Side-chain replacements in a minibinder against a FeoA-like domain protein

The target is a ferrous iron transporter FeoA-like domain-containing protein. Its site comprises an exposed strand edge, a neighboring strand that runs into a proline-containing loop, and nearby helical residues. Every structure and binding outcome described here is computed, and none is measured.

Target sequence: MDLTSLQKGQQAKVKGIKEGCPYEIKQRLLDLGFVHGAAIRIQNISPLGDPIAYEIHRTLICLRKEDALYVGIEIKEGNKDDK

Starting binder, 94 residues: GISAEEAYDRLWAAAVAEENPEIGNVVFLGKGLRPLFESPEEIREMVRFVRENRALVEELFRIAREAREKGSEKLREEALRFAARLMEKFRASQ

Co-folded model of the target and the binder:
Amino acid sequence: MDLTSLQKGQQAKVKGIKEGCPYEIKQRLLDLGFVHGAAIRIQNISPLGDPIAYEIHRTLICLRKEDALYVGIEIKEGNKDDK
Amino acid sequence: GISAEEAYDRLWAAAVAEENPEIGNVVFLGKGLRPLFESPEEIREMVRFVRENRALVEELFRIAREAREKGSEKLREEALRFAARLMEKFRASQ
């Protein structure tokens, strides 16, 4: 599953960058901290539904869905408000 | 010039930053992970603009929300044009 499947209130971990991601986009995502095991959650959703602001590594990162779809995730069970 | 979509994205990003002052590190990206802002100072100026023009910015977001809820391309285009006009006001205030 990818980051665009995450819903507000859910906690997830990054699994990695999906195959087919262009090299430049992959490198930028890795530089931003989208690495295996990184905890991620939604902070805000645009009124238009895209883009979405995510919190990762105590940083607020705004992404468009076309870029977020390259990030593989695993949804965590349990507390949804964990920082 | 920036596109109306980029104007909307910048206004929304600034509104999110204004609402979350406790988050000290923010990175706002457009399509292809291109930076939306050229500098932290530009972000601060836009946040101040959003604060000073809250009623207009809230109206923009109400229109945008309605557009999404109704699936209306006409309302979406109206919201984007409104964002472009607000961005012109921002630039005039600099």

In the starting model, the binder's first strand pairs with the backbone of target Leu60 and Cys62, while its first two helices meet the target loop from Ser46 to Pro51. Each variant is made from the best design so far, called the incumbent, and compared with it.

1. With the starting design as the baseline, tryptophan in place of binder Ala64 sharply lowers predicted affinity. The alanine, in the second helix, rests against target Leu48, whereas tryptophan finds no stable partner. Binder Phe61 also loses target Pro47, and binder Arg68 loses target Gly49, suggesting that the bulky ring unseats the helix from the loop.

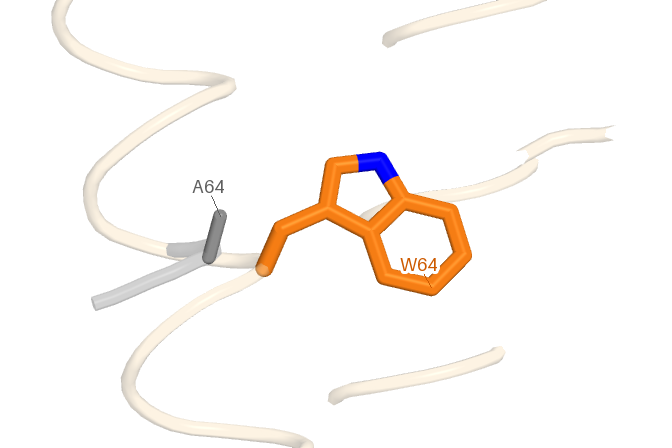
Tryptophan (orange) in place of binder Ala64 (gray), with the old binder laid onto the new pose; target residues, blue in close-ups, are too distant to be drawn here. Here and below, any dashes link polar atoms that lie close in one sampled model; some don't hold up in repeat predictions, and the text doesn't count them.

2. With alanine in place of binder Val27, predicted binding appears unaffected, and the incumbent stays. Either residue in this first-strand position forms backbone hydrogen bonds with target Leu60 and Cys62, which probably explains why a smaller side chain is tolerated. A hydrogen bond from binder Asn25 to target Thr59 disappears without evident cost.

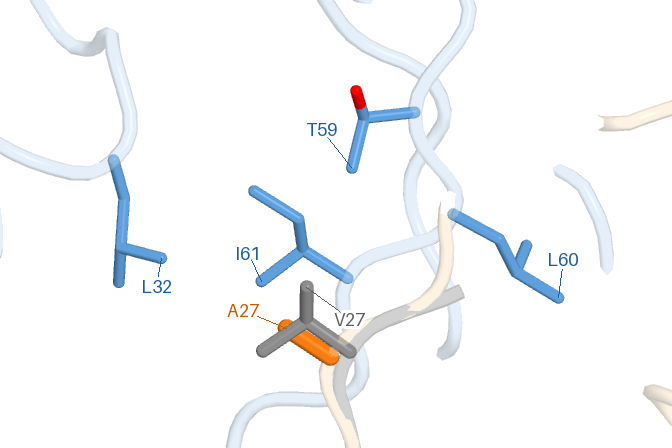
Alanine in place of binder Val27, with target Leu32, Thr59, Leu60 and Ile61.

3. Glutamine in place of binder Arg65 is predicted to leave complex formation unaffected and is not retained. Both side chains only graze target Pro47 from the second helix, so the positive charge seems to contribute little to the interface.

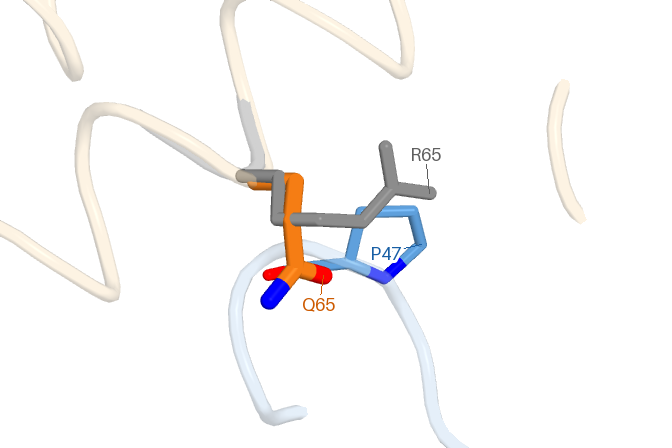
Glutamine in place of binder Arg65, with target Pro47.

4. With leucine in place of its Trp12, the binder is predicted to underperform the incumbent. From the first helix, tryptophan spreads across target Asn44, Ile45, Ser46, Pro51, Ile52, Ala53 and Cys62. Leucine reaches only Ser46 and Pro51 of that patch, and the backbone bond between binder Leu29 and target Cys62 is also lost. The surface apparently calls for the breadth of the indole ring as well as its hydrophobicity.

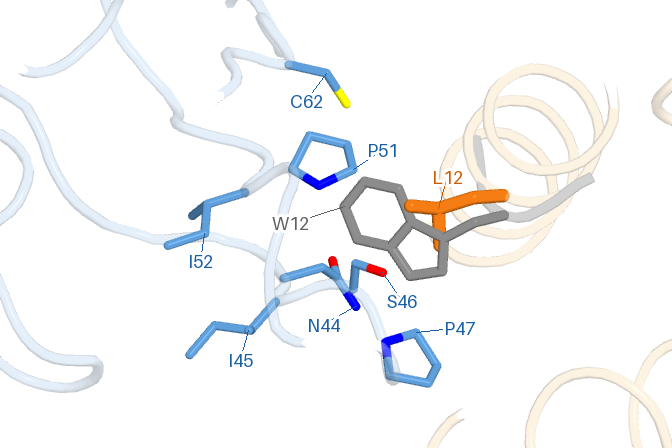
Leucine in place of binder Trp12, with target Asn44, Ile45, Ser46, Pro47, Pro51, Ile52 and Cys62.

5. Relative to the incumbent, glycine in place of binder Leu33 raises predicted affinity and is carried forward. The leucine, in the second strand, lies against target Ile25, Arg28, Leu29 and Asp67, and its backbone hydrogen-bonds to that arginine and aspartate. Glycine keeps only the bond to Arg28. The first strand, however, gains packing: binder Val27 meets target Leu32 and Ile61, and binder Phe28 meets target Pro51. Removing the side chain, or freeing the backbone, may let that strand settle closer, outweighing the lost contacts.

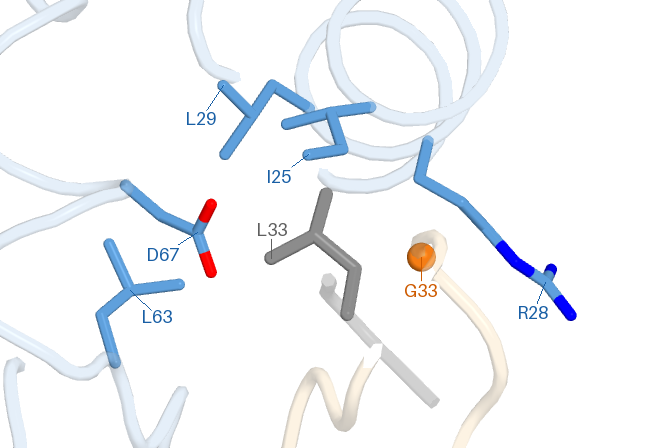
Glycine in place of binder Leu33, with target Ile25, Arg28, Leu29, Leu63 and Asp67.

6. With valine in place of binder Phe61, modelled binding appears greatly diminished. Both residues touch target Pro47 from the second helix, but the first strand loses its recently gained contacts with target Ile61 and Pro51. The aromatic ring may support the helix and strand in a way that a small, branched side chain cannot, although the direct contact does not explain so large a drop.

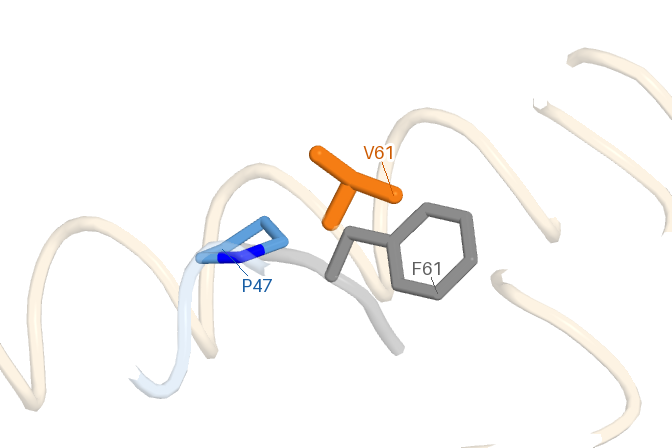
Valine in place of binder Phe61, with target Pro47.

7. Tyrosine in place of binder Asp9 is expected to leave complex formation unchanged, so aspartate stays. In the first helix, a salt bridge to target Arg64 gives way to packing against target Pro51, Cys62 and Arg64 and a hydrogen bond to the Cys62 backbone. Meanwhile binder Trp12 loses target Ile45, binder Val16 loses target Asn44, and binder Asn20 loses its hydrogen bond to target Gln43. Gains and losses plausibly cancel.

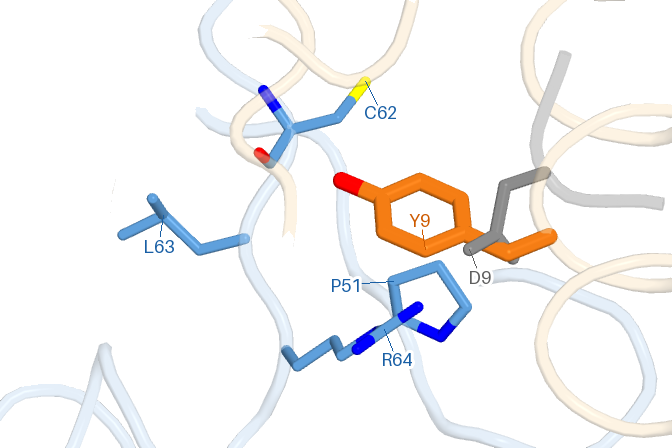
Tyrosine in place of binder Asp9, with target Pro51, Cys62, Leu63 and Arg64.

8. With phenylalanine in place of its Leu29, the binder is predicted to fall short of the incumbent. This first-strand position keeps its backbone bond to target Cys62 and its contacts with target Arg28 and Leu63, but trades target Leu29 for Leu32. Binder Phe28 also parts from target Pro51, so the larger ring may shift the strand unfavorably.

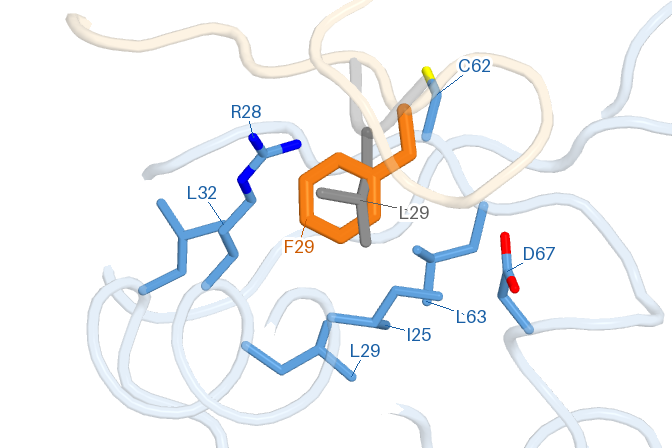
Phenylalanine in place of binder Leu29, with target residues including Arg28, Leu29, Leu32, Cys62 and Leu63.

9. Against the incumbent, arginine in place of binder Val26 raises computed affinity and is carried forward alongside Gly33. Like valine, it leans on target Leu60 from the first strand, presumably through its aliphatic stem, and it forms no salt bridge with the target. Some strand packing is lost, but the first helix gains: binder Tyr8 hydrogen-bonds to the backbone of target Leu48, while binder Trp12 and Val16 reach target Pro47 and Leu60, respectively. The benefit may come from this altered seating.

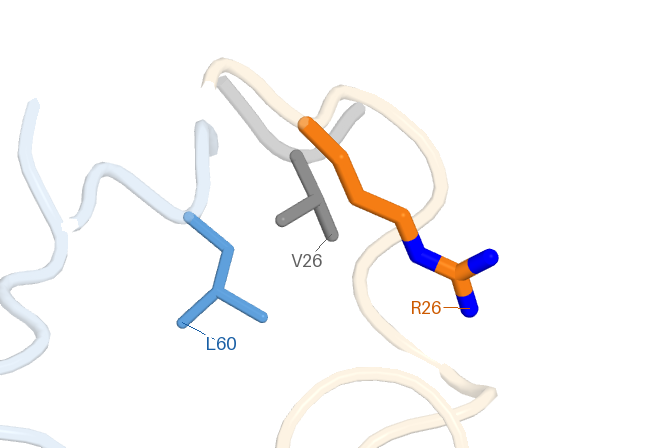
Arginine in place of binder Val26, with target Leu60.

10. With proline in place of binder Phe28, predicted binding appears much weaker. Phenylalanine covers target Leu60 and Cys62 from the first strand, and proline retains only the cysteine. Binder Asn25 loses its backbone bond to target Leu60, while a new one joins binder Gly24 to target Arg58. Proline lacks an amide hydrogen and restricts the backbone, so it probably distorts the strand pairing.

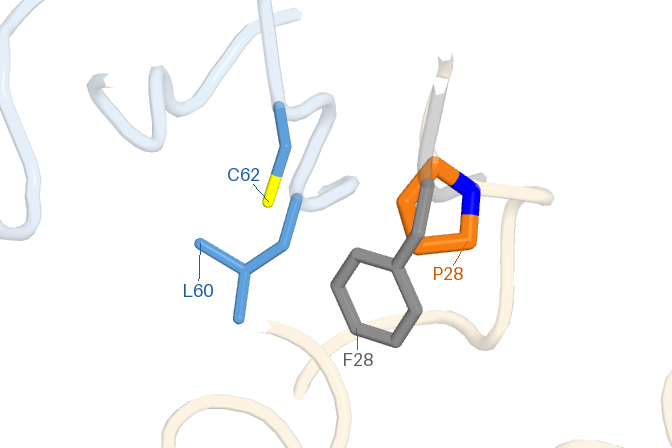
Proline in place of binder Phe28, with target Leu60 and Cys62.

11. Isoleucine in place of binder Asn25 is predicted to disfavor complex formation. This loop residue, just before the first strand, still touches target Thr59 and pairs with the backbone of target Leu60. Farther away, binder Trp12 loses target Pro47 and binder Pro35 loses target Arg28. The local contacts offer no explanation, though asparagine can adopt loop conformations that suit isoleucine poorly.

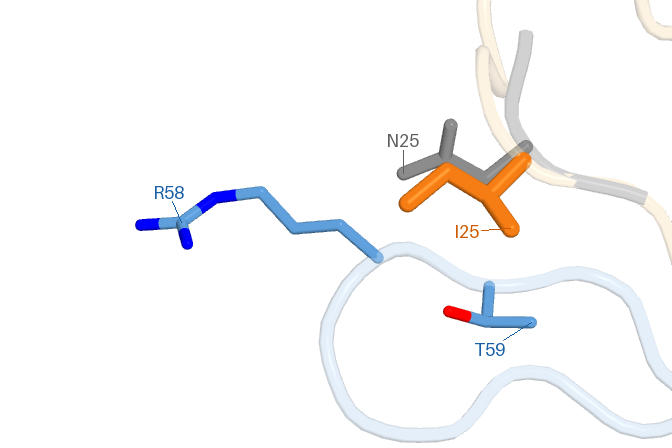
Isoleucine in place of binder Asn25, with target Arg58 and Thr59.

12. With valine in place of its Leu80, the binder is predicted to match the incumbent, which is kept. The leucine, in the third helix, only brushes target Leu48, and valine makes no lasting contact. The position seems too peripheral for this shortening to matter.

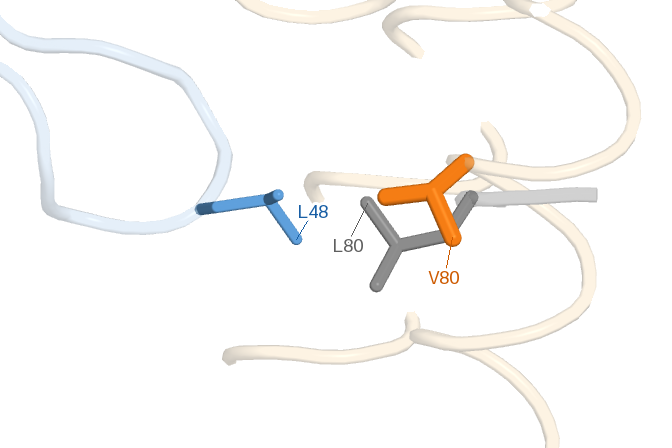
Valine in place of binder Leu80, with target Leu48.

13. With the incumbent as the baseline, tryptophan in place of binder Phe28 greatly lowers predicted affinity. Both rings contact target Leu60 and Cys62, and only the packing of binder Asn20 against target Gln43 is lost, which hardly accounts for the drop. Taken with the proline variant, this suggests that the position depends on the particular size and shape of phenylalanine.

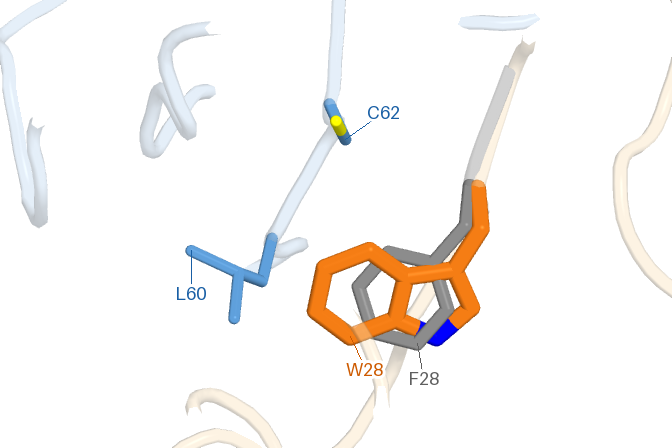
Tryptophan in place of binder Phe28, with target Leu60 and Cys62.

14. With leucine in place of binder Val16, computed binding appears unaffected, and valine remains. Both residues reach target Asn44 and Leu60 from the first helix, so the extra carbon seems to be accommodated. New packing of binder Tyr8 against target Ser46 and Pro51 may offset contacts lost by binder Asn20 and Ile23.

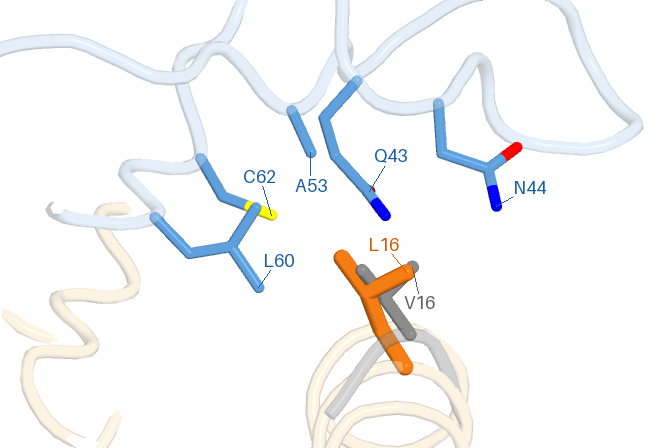
Leucine in place of binder Val16, with target Gln43, Asn44, Ala53, Leu60 and Cys62.

15. Asparagine in place of binder Val16 is predicted to strongly disfavor complex formation. The amide hydrogen-bonds to target Gln43 and Asn44 but gives up valine's packing, including that on target Leu60. Binder Phe28 loses the same leucine, and binder Asn20 loses its bond to target Asn44. Since leucine is tolerated at this position, nonpolar cover for target Leu60 probably matters more than the added hydrogen bonds.

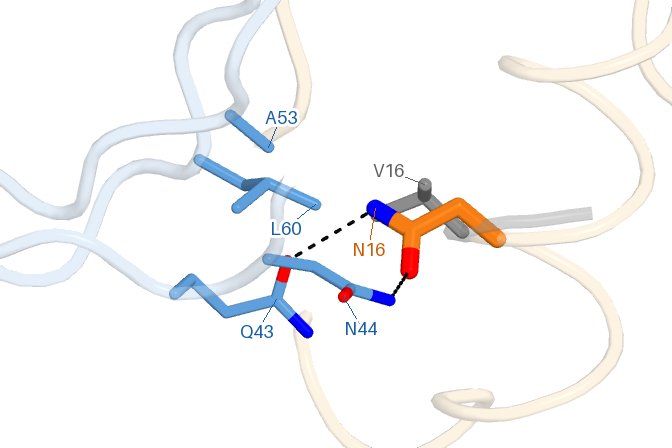
Asparagine in place of binder Val16, with target Gln43, Asn44, Ala53 and Leu60.

16. With lysine in place of its Ala64, the binder is expected to underperform the incumbent by a wide margin. Lysine still touches target Leu48, but binder Tyr8 loses both its packing and its hydrogen bond there, and binder Asp9 loses target Pro51. As with tryptophan, a large side chain seems to disturb the fit around the target loop, and placing a charge against leucine may add to the cost.

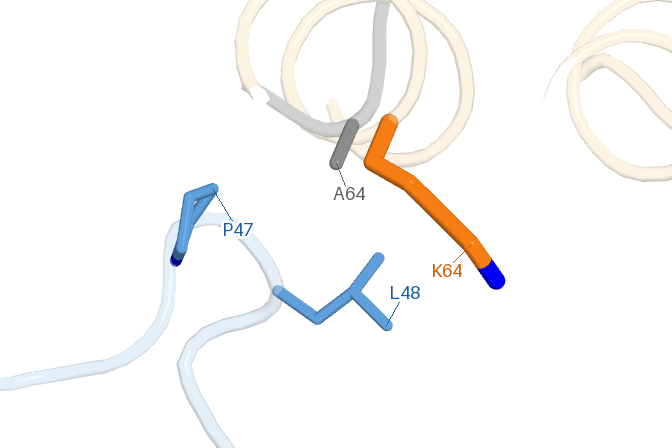
Lysine in place of binder Ala64, with target Pro47 and Leu48.

17. Compared with the incumbent, aspartate in place of binder Asn20 lowers predicted affinity. From the loop after the first helix, asparagine hydrogen-bonds to target Gln43 and Asn44, whereas aspartate holds no consistent contact. The two are similar in size, so the likely causes are the missing hydrogen-bond donor and the cost of removing water from a charged group.

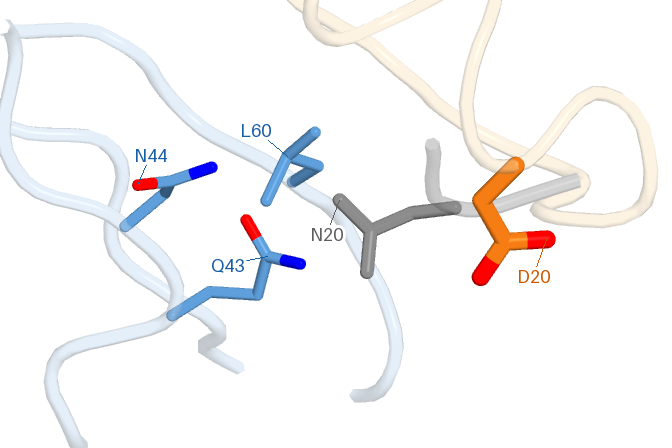
Aspartate in place of binder Asn20, with target Gln43, Asn44 and Leu60.

The best design overall carries arginine in place of Val26 and glycine in place of Leu33. It is predicted to bind far better than the starting design, and its interface is modelled with confidence.

Final binder: GISAEEAYDRLWAAAVAEENPEIGNRVFLGKGGRPLFESPEEIREMVRFVRENRALVEELFRIAREAREKGSEKLREEALRFAARLMEKFRASQ

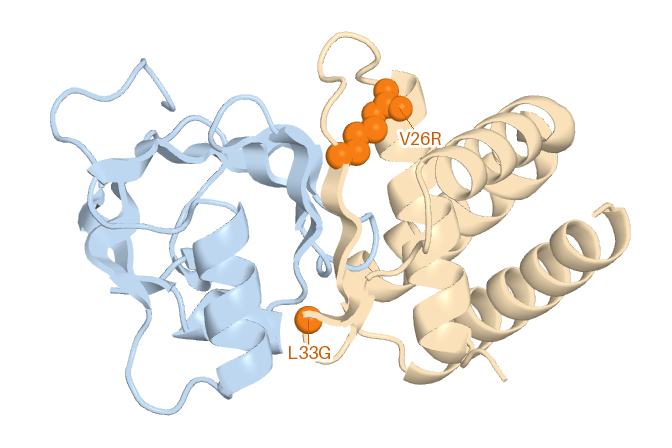
The final complex, with the target in pale blue, the binder in pale orange and the replacements at binder positions 26 and 33 as orange spheres.

The predictions favor a binder whose backbone, at positions 25, 27 and 29, pairs with target Leu60 and Cys62. Along this binder segment they prefer asparagine to isoleucine at 25, arginine to valine at 26, phenylalanine to proline or tryptophan at 28, and leucine to phenylalanine at 29, while 27 accepts valine or alanine. Glycine is favored over leucine at binder position 33, despite touching less of the target.

Beside the paired strand, the models favor the broad ring of binder Trp12, an aliphatic residue at binder position 16 against target Leu60, and the neutral amide of binder Asn20 facing target Gln43 and Asn44. Target Pro47 and Leu48 are best met by an aromatic Phe61 and a small Ala64 on the binder. Binder positions 9, 65 and 80 tolerate the replacements tried. The largest predicted penalties, and so the binder changes most worth avoiding, are bulk at 64, valine at 61, a polar amide at 16, and proline or tryptophan at 28.